Substitutions in a minibinder against an archaeal nicotinamide-nucleotide adenylyltransferase

The target was nicotinamide-nucleotide adenylyltransferase from Archaea.

Target sequence: MPEPLEKPCHSKSGGEEGIQAAPVGTSEKRFNRALYVGRFQPFHLGHLEAVKHILRNAEEIIIVVGSAQESHTLDNPFTAGERAYMIRIALNEAGIDPAKYYIIPVIDLDVHGIWVSHVCSYVPKFDVVYSNEPLTRRLFIESGFKVESIPFFKRNVCSATEIRRRMLANANWEELLPKSVVNFIKEIKGIERLKDLAKTDKVQD

Starting binder sequence: MKQTLTIDVTRESFDDNGKLLSRKKFAFSTTYDVEVDPKMISEFMQKVMDFVLAGASDNDMFTLDLTIEDE

Backbone model:
């Protein structure tokens, strides 16, 4: 059972190597616990569909809120706490059992070579990473983890960058988010915050 | 050194009731004369996304699998 000091968290599991699925009960899902990393600026319907997909394949999900130190910038307007709350209320609205997920903020490091081990120090053991982000996938693959792609519907294709652009333009941003998240963003005056940030950035030019 | 990026695409089309109507699989590849970096991978992924989404309906579901091979 060697967890070398250089390995970030855990060996893969899934019946290939040393860690057996240890089944007090019968598990019909492919994985016991999955990792899903994102900034969630903000948490949107595409993210919600990804979480649903992952939970169809894993008993639990670890949702890592990356760049947790970032807030109040044009690219990262919301705090890690606000983003964690967006996730919690969206998953509650969708009827997802709170026992099925973790929401764990993780700050960035300046050293990419240890980023996987850094993430792993904040989270429980997991069997698989779900990500469509090329760099995230590569880093976890190089560290020896199983990585799965996340299918997506065309109707859910919208980046957080486009959502923020629509917010600034007073365009139809609400249709891209869970209603609970829309209401929360309005409650904290998030649109006003984003507009104020855009004025500050443009003055610097 | 040469590296080849391949994106395998699965497109599944569903009706409004969630019934699978069709499944199509295809791949996109490009070869670079240098070691690819994350920006090159992201640009290729975006080009493939733009292409496959242009003809898609809202009920189409996509899975994209990236492979990088040394040549």
């Amino acid at each position: 059972m060697p967890e070398p000091l250089e390995k970030p968290c855990h060996s893969k599991s899934g019946g290939e190597e040393g860690i057996q699925a240890a089944p007090v009960g019968t598990s019909e899902k492919r994985f016991n616990r999955a990792l899903y990393v994102g900034r969630f600026q903000p948490f949107h319907l595409g993210h919600l569909e990804a979480v649903k997909h992952i939970l169809r394949n894993a008993e639990e999900i670890i949702i890592v809120v990356g760049s947790a130190q970032e807030s109040h910038t044009l690219d990262n307007p919301f705090t890690a706490g606000e983003r964690a709350y967006m996730i919690r209320i969206a998953l509650n609205e969708a009827g997802i059992d709170p026992a099925k997920y973790y929401i764990i903020p993780v700050i960035d490091l300046d050293v990419h070579g240890i980023w996987v081990s850094h993430v792993c120090s904040y989270v429980p053991k997991f069997d698989v990473v779900y990500s469509n982000e090329p760099l995230t996938r590569r880093l976890f693959i190089e560290s020896g983890f199983k990585v799965e792609s996340i299918p997506f519907f065309k109707r859910n294709v919208c980046s957080a960058t486009e959502i923020r652009r629509r917010m600034l333009a007073n365009a139809n941003w609400e249709e891209l988010l869970p209603k609970s998240v829309v209401n929360f963003i309005k409650e904290i005056k998030g649109i006003e915050r984003l507009k104020d940030l855009a004025k500050t950035d443009k003055v610097q030019d | 050194m040469k590296q080849t990026l391949t994106i395998d695409v699965t497109r599944e089309s569903f009706d409004d009731n969630g019934k699978l109507l069709s499944r199509k699989k295809f791949a996109f590849s490009t070869t670079y004369d240098v070691e690819v970096d994350p920006k090159m991978i992201s640009e290729f992924m975006q080009k493939v996304m733009d292409f496959v989404l242009a003809g898609a309906s809202d009920n189409d579901m996509f899975t994209l699998d990236l492979t990088i091979e040394d040549e």

All structures and outcomes here were predicted by computation, and none was measured in an experiment.

The first step made the substitutions M45K, in the binder's first helix, and I68W, in its third strand. M45 had no consistent target contact, and I68 only grazed target R138. Predicted binding improved over the starting design, and this variant became the parent sequence. K45 hydrogen-bonded to the backbone of target N132, W68 lay against target R138, and both joined binder L66 around target P134, while binder A56 stopped packing against target K154. Better coverage of the proline may have helped, though neither substitution was tested alone.

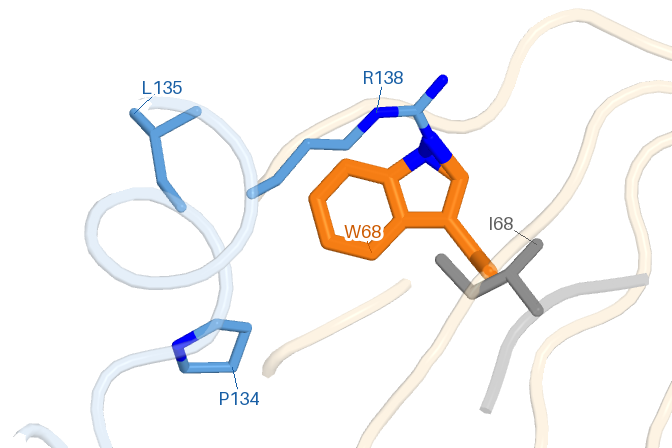
I68W beside target P134, L135 and R138, with the old side chain gray, the new one orange and target residues blue. Here and below, any dashes link polar atoms that lie close in one sampled model; the text counts only contacts that most of the models share.

Step 2 tried M61V in the third strand, where methionine rested against target P151, F152 and F153. The variant was predicted to bind worse and was dropped. Valine reached only F153, and binder F14 lost its own contact with that residue. A short, branched side chain probably fitted this hydrophobic stretch less well than flexible methionine.

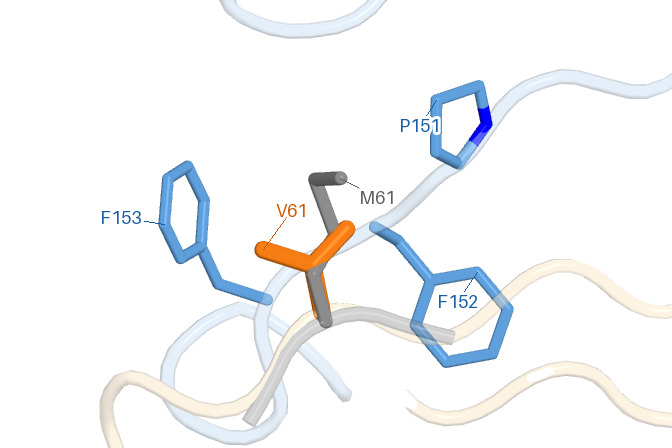
M61V with target P151, F152 and F153.

Step 3 combined L53M and W68R. L53, in the first helix, touched target K154 and V157, while W68 covered target P134 and R138. The predicted outcome was a loss of affinity. M53 kept leucine's contacts and added target F152, but R68 put a positive charge near R138, and binder K45 and L66 came away from P134. Repulsion between the arginines was a plausible cause, although L53M could have contributed.

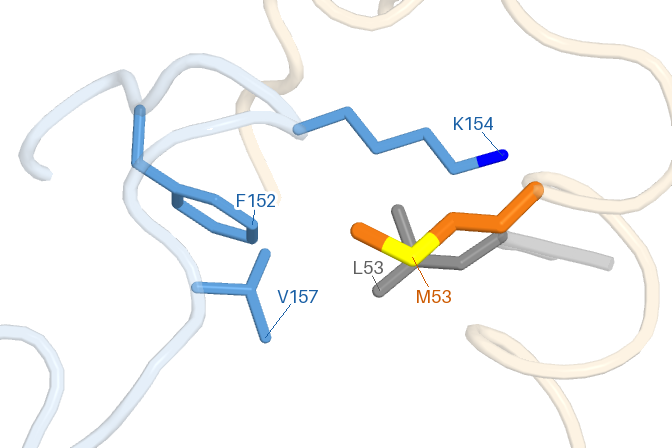
L53M with target F152, K154 and V157.

Step 4 paired M49L in the first helix with A56E in the following loop. M49 leaned on target F152, and the backbone of A56 hydrogen-bonded to target K154. By prediction, the pair made a far looser binder than the parent sequence. Both interactions survived, and binder T63 gained contact with target P151, so the contacts did not explain the loss.

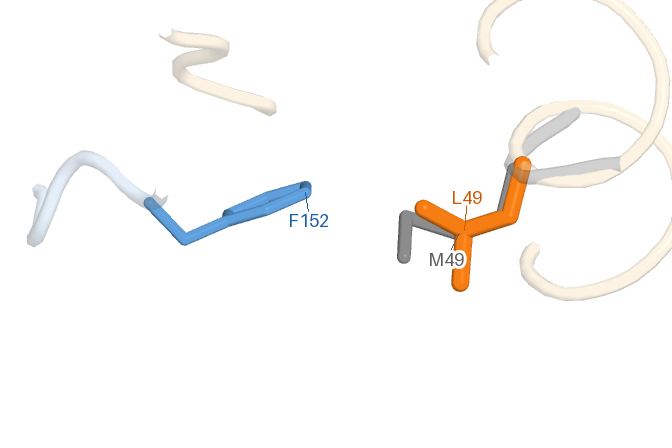
M49L with target F152, the old binder laid onto the new pose.

Step 5 introduced D60W in the same loop, where D60 formed a backbone-to-backbone hydrogen bond with target K154. Predicted binding held steady, and the parent sequence was retained. W60 made the same bond, and binder T63 met target P151. An interaction made through the main chain could explain why so different a side chain was tolerated.

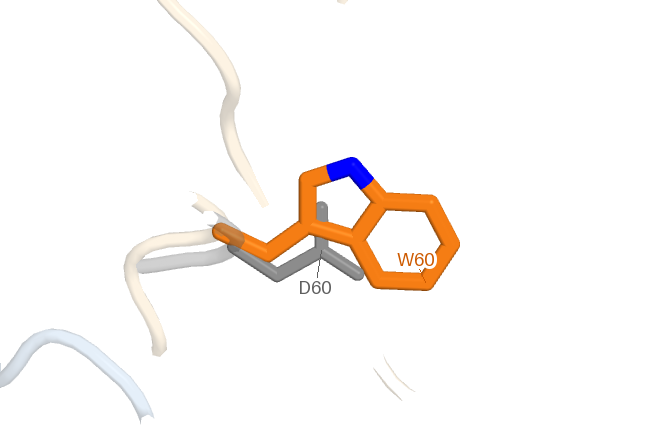
D60W, with no target residue close enough to be drawn.

Step 6 made D58E and W68S. Loop residue D58 lay against target R155 and paired with its backbone, and W68 touched target P134 and R138. The variant showed neither gain nor loss in predicted binding and was not carried forward. E58 added contact with target K154 and further hydrogen bonding to the R155 backbone. S68 had no lasting contact, and binder K45 left P134. A gain in the loop may have offset a loss in the strand, or both effects may have been small.

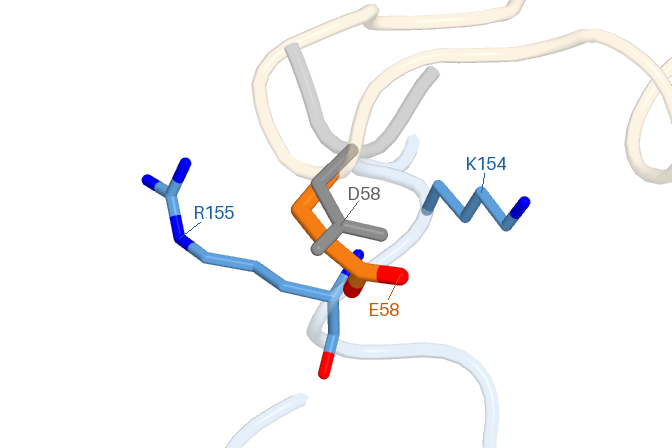
D58E with target K154 and R155.

Step 7 tried L53D with D60H. Both original residues hydrogen-bonded to target K154 through their backbones, and L53 also packed against K154 and target V157. The predicted outcome was a large loss of affinity. The binder could not be placed reliably, leaving no new contacts to interpret. Since position 60 had accepted tryptophan, putting a charge in leucine's hydrophobic site was the likelier cause, though histidine could not be cleared.

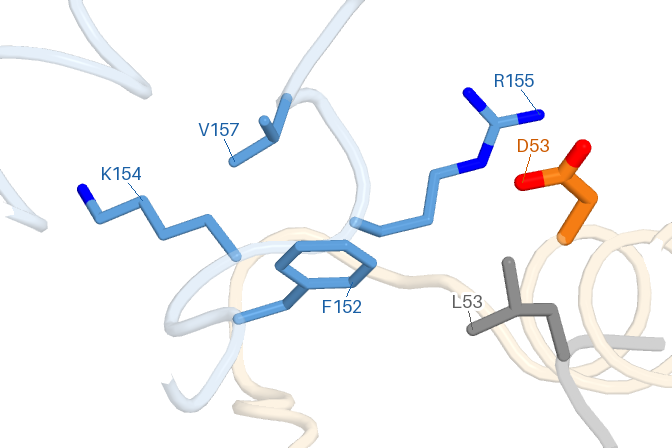
L53D with target F152, K154, R155 and V157.

Step 8 made the single substitution K45N in the first helix. The lysine had touched target P134 and hydrogen-bonded to the backbone of target N132. K45N was predicted to make a tighter binder, and it entered the parent sequence. N45 stayed against P134 without the hydrogen bond. Binder W68 exchanged P134 for target I141, and binder Q3 gained a hydrogen bond to target R138. The shorter, neutral side chain may have let the surrounding residues settle better against this target helix.

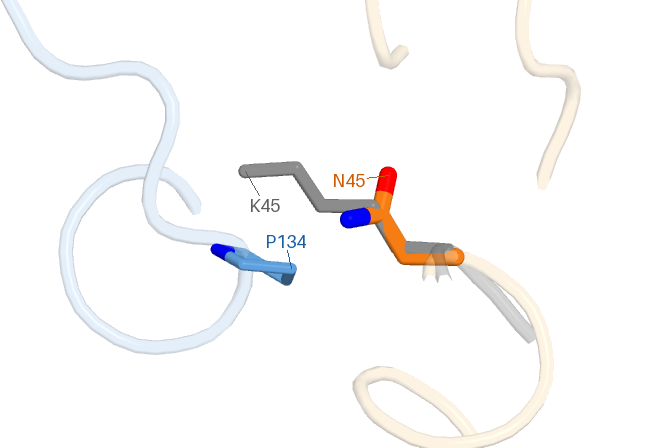
K45N with target P134, the old binder laid onto the new pose.

Step 9 combined D58P and M61K. D58 sat against target R155, and M61 spanned target P151, F152 and F153. Predicted binding deteriorated relative to the parent sequence. Proline preserved both the packing and the backbone bond at R155, but K61 lost F152, and binder D65 lost its hydrogen bond to target S149. Read alongside M61V, this suggested that the hydrophobic stretch preferred methionine, although the lysine was not tested separately.

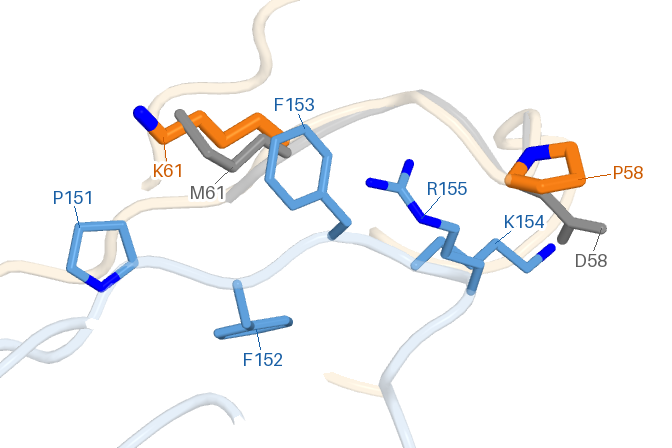
D58P and M61K with target P151, F152, F153, K154 and R155.

Step 10 made A56Q and D60V, at loop positions whose backbones hydrogen-bonded to target K154. The variant was dropped, with far worse predicted binding. No dependable arrangement of the complex emerged, so contacts offered no explanation. A larger residue at 56 or a branched one at 60 might have disturbed the shape of the loop.

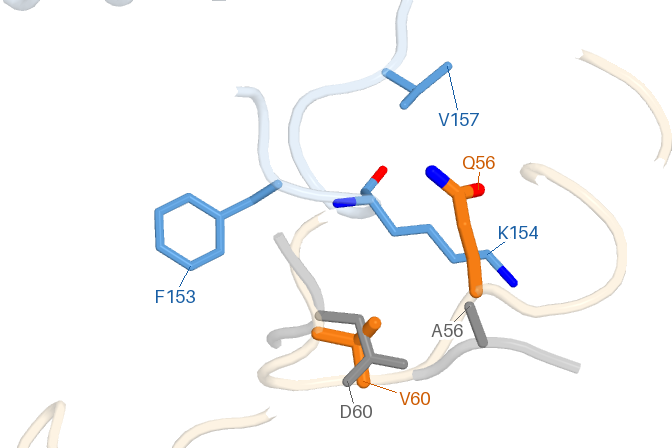
A56Q and D60V with target F153, K154 and V157, the variant laid onto the earlier design's pose.

Step 11 changed the third strand with L66F and W68I. L66 touched target P134 and R137, and W68 touched target R138 and I141. The computed result was a loss of affinity. F66 kept leucine's partners and added target N132, whereas I68 held only R138, and binder M61 slipped off target F152. Losing tryptophan's broad ring may have cost more than phenylalanine supplied, but the two effects were not separated.

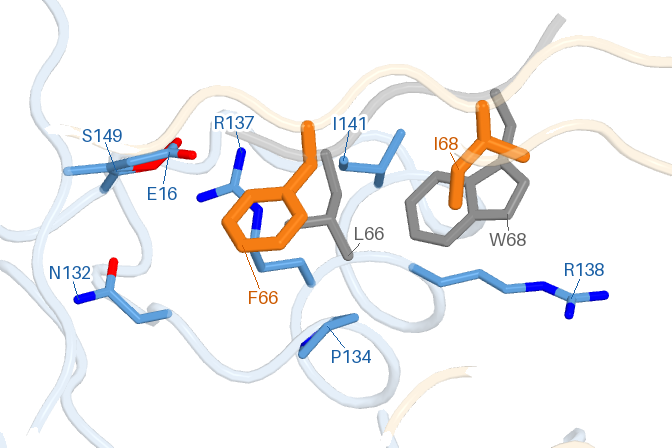
L66F and W68I with target residues including N132, P134, R137, R138 and I141.

Step 12 tried N17V, at a binder loop position with no persistent target contact. The modelled binder was neither tighter nor looser, and the parent sequence stayed as it was. Valine found no regular partner either, consistent with a position that contributed little to the interface.

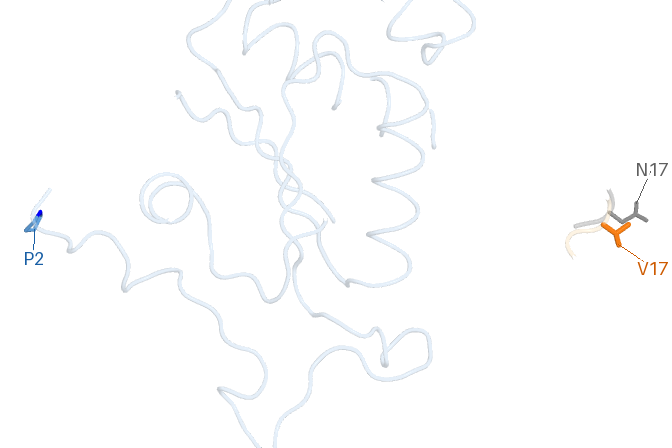
N17V with target P2.

Step 13 paired D58P with T63F. D58 engaged target R155, while T63, in the third strand, only brushed target S149 and P151. Predicted binding stayed about level, and neither substitution was kept. P58 preserved the R155 interactions, and F63 settled on P151. Binder L5, P38 and A56 gained packing against target P134, L135 and K154 respectively, while binder Q3, F14 and M61 lost contact with target R138, F153 and F152. These changes may have roughly cancelled.

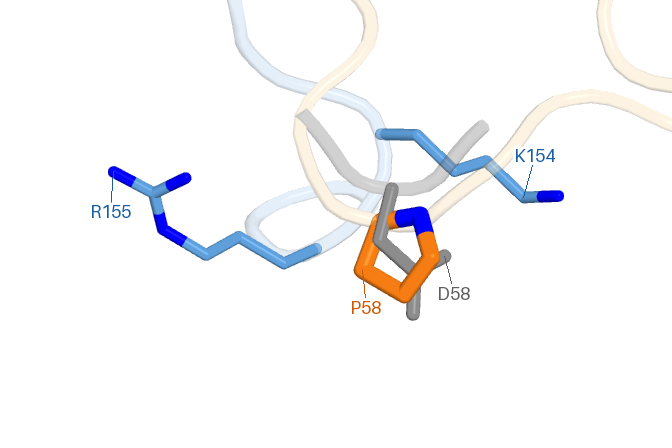
D58P with target K154 and R155.

Step 14 brought together D58E and L66F. D58 lay against target R155, and L66 against target P134 and R137. The variant was predicted to bind better and was kept as the parent sequence. E58 made the same contacts as aspartate, while F66 also reached target N132. Binder L64 now touched N132 too, binder N45 bonded to its backbone, and binder S42 hydrogen-bonded to target E133. Binder M61 gave up target P151 and F152, and binder D65 its bond to target S149. A closer fit around N132 plausibly outweighed those losses, but the credit belonged to the pair, since each substitution had appeared earlier with another partner and without a gain.

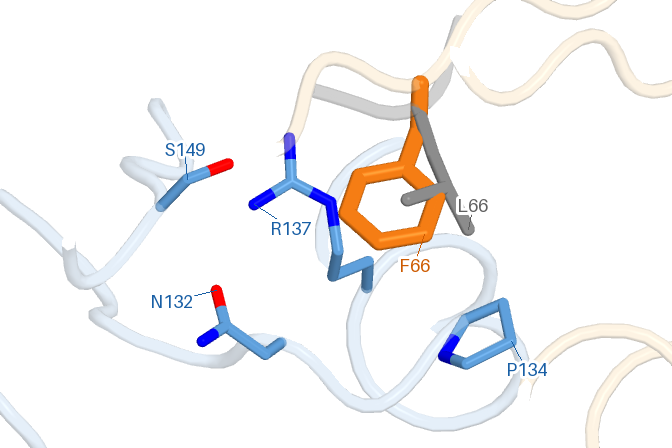
L66F with target N132, P134, R137 and S149.

Step 15 made L64R and F66L in the third strand. L64 packed against target N132 and F152, and F66 against target N132, P134 and R137. The predicted outcome was lower affinity. Neither new residue reached N132, the hydrogen bonds from binder S42 and N45 disappeared, and binder F14 left target F153. New contacts elsewhere, including a bond from binder W68 to the P134 backbone, apparently did not compensate. This supported a role for the cluster around N132 without isolating either substitution.

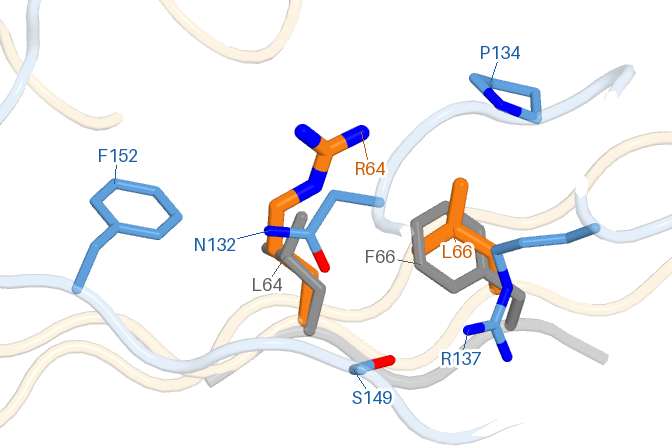
F66L and L64R with target N132, P134, R137, S149 and F152.

Step 16 tried E58G with F62Y. E58 and third-strand F62 packed against target R155 and F152 respectively, each also bonding backbone to backbone with its partner. The pair was predicted to make a much looser binder. Those bonds persisted and Y62 still touched F152, but G58 lost the packing on R155, and binder W68 lost target I141. Glycine may have made the loop too flexible, or the tyrosine hydroxyl may have been costly to bury. The contact changes alone seemed small for such a loss.

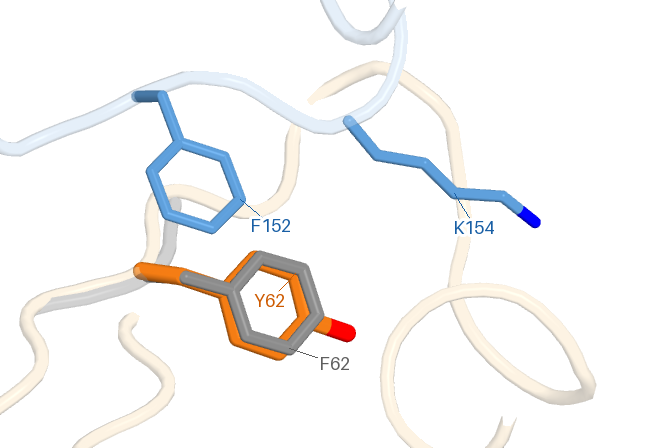
F62Y with target F152 and K154.

Step 17 combined A56Y and F66Y. A56 bonded through its backbone to target K154, and F66 covered target N132, P134 and R137. Predicted binding deteriorated sharply. Y56 kept the backbone bond, and Y66 replaced packing on N132 with a hydrogen bond to its backbone. Binder N45 lost its bond to N132, L64 its packing there, and S42 its bond to target E133. The hydroxyl may have disrupted that cluster, but every variant that replaced A56 had fared far worse, so either substitution could have been responsible.

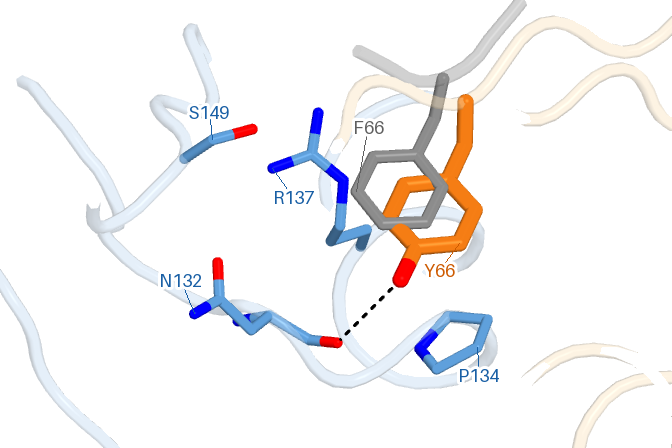
F66Y with target N132, P134, R137 and S149.

Step 18 tested L53Y alone, where the first-helix leucine packed against target K154 and V157. The variant was predicted to bind worse and was set aside. Y53 kept V157 and the backbone bond to K154, but packed against target F152 in place of K154. Binder M49 lost F152, and binder N45 lost its bond to target N132. The bulkier ring probably crowded M49 and shifted the helix.

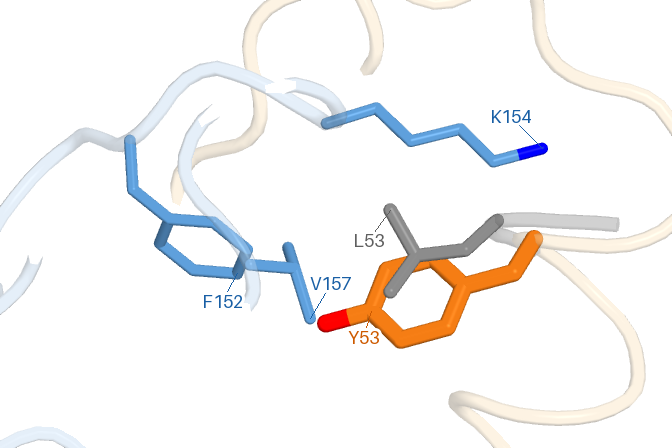
L53Y with target F152, K154 and V157.

The best design came from step 14 and carried M45N, D58E, L66F and I68W relative to the start. It was predicted to bind far better than the starting design, with a confidently modelled interface.

Final binder sequence: MKQTLTIDVTRESFDDNGKLLSRKKFAFSTTYDVEVDPKMISEFNQKVMDFVLAGASENDMFTLDFTWEDE

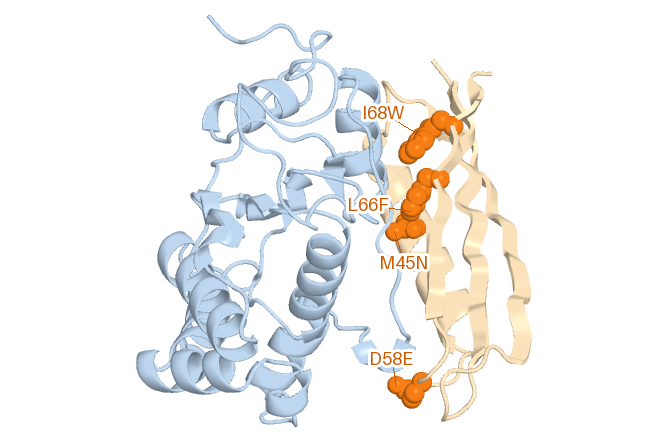
The whole final complex, with the target pale blue, the binder pale orange and side chains that differ from the start shown as orange spheres.

The predictions favored a binder that covered two patches of the target. Along target F152 to V157, they favored backbone pairing from binder positions 58, 60 and 62, supported by hydrophobic side chains at M49, L53, M61 and F62. Single substitutions showed leucine preferred to tyrosine at 53 and methionine to valine at 61, while position 60 tolerated tryptophan. Around target N132 to I141, they favored neutral asparagine over lysine at binder position 45, accompanied by a hydrogen bond from S42, aliphatic packing from I41 and L64, and aromatic rings at F66 and W68. The case for those rings, and for glutamate at 58, rested on paired substitutions.

The predictions also argued against enlarging binder A56, placing charges at the hydrophobic positions 53, 61 and 64, setting a positive residue at 68 beside target R138, using glycine at 58, or adding a hydroxyl to the rings at 62 and 66. Each of these was tried only alongside another substitution, so they remained cautions. Overall, the favored binder kept its backbone pairing and alanine 56, and met both patches with closely fitting, mostly uncharged side chains.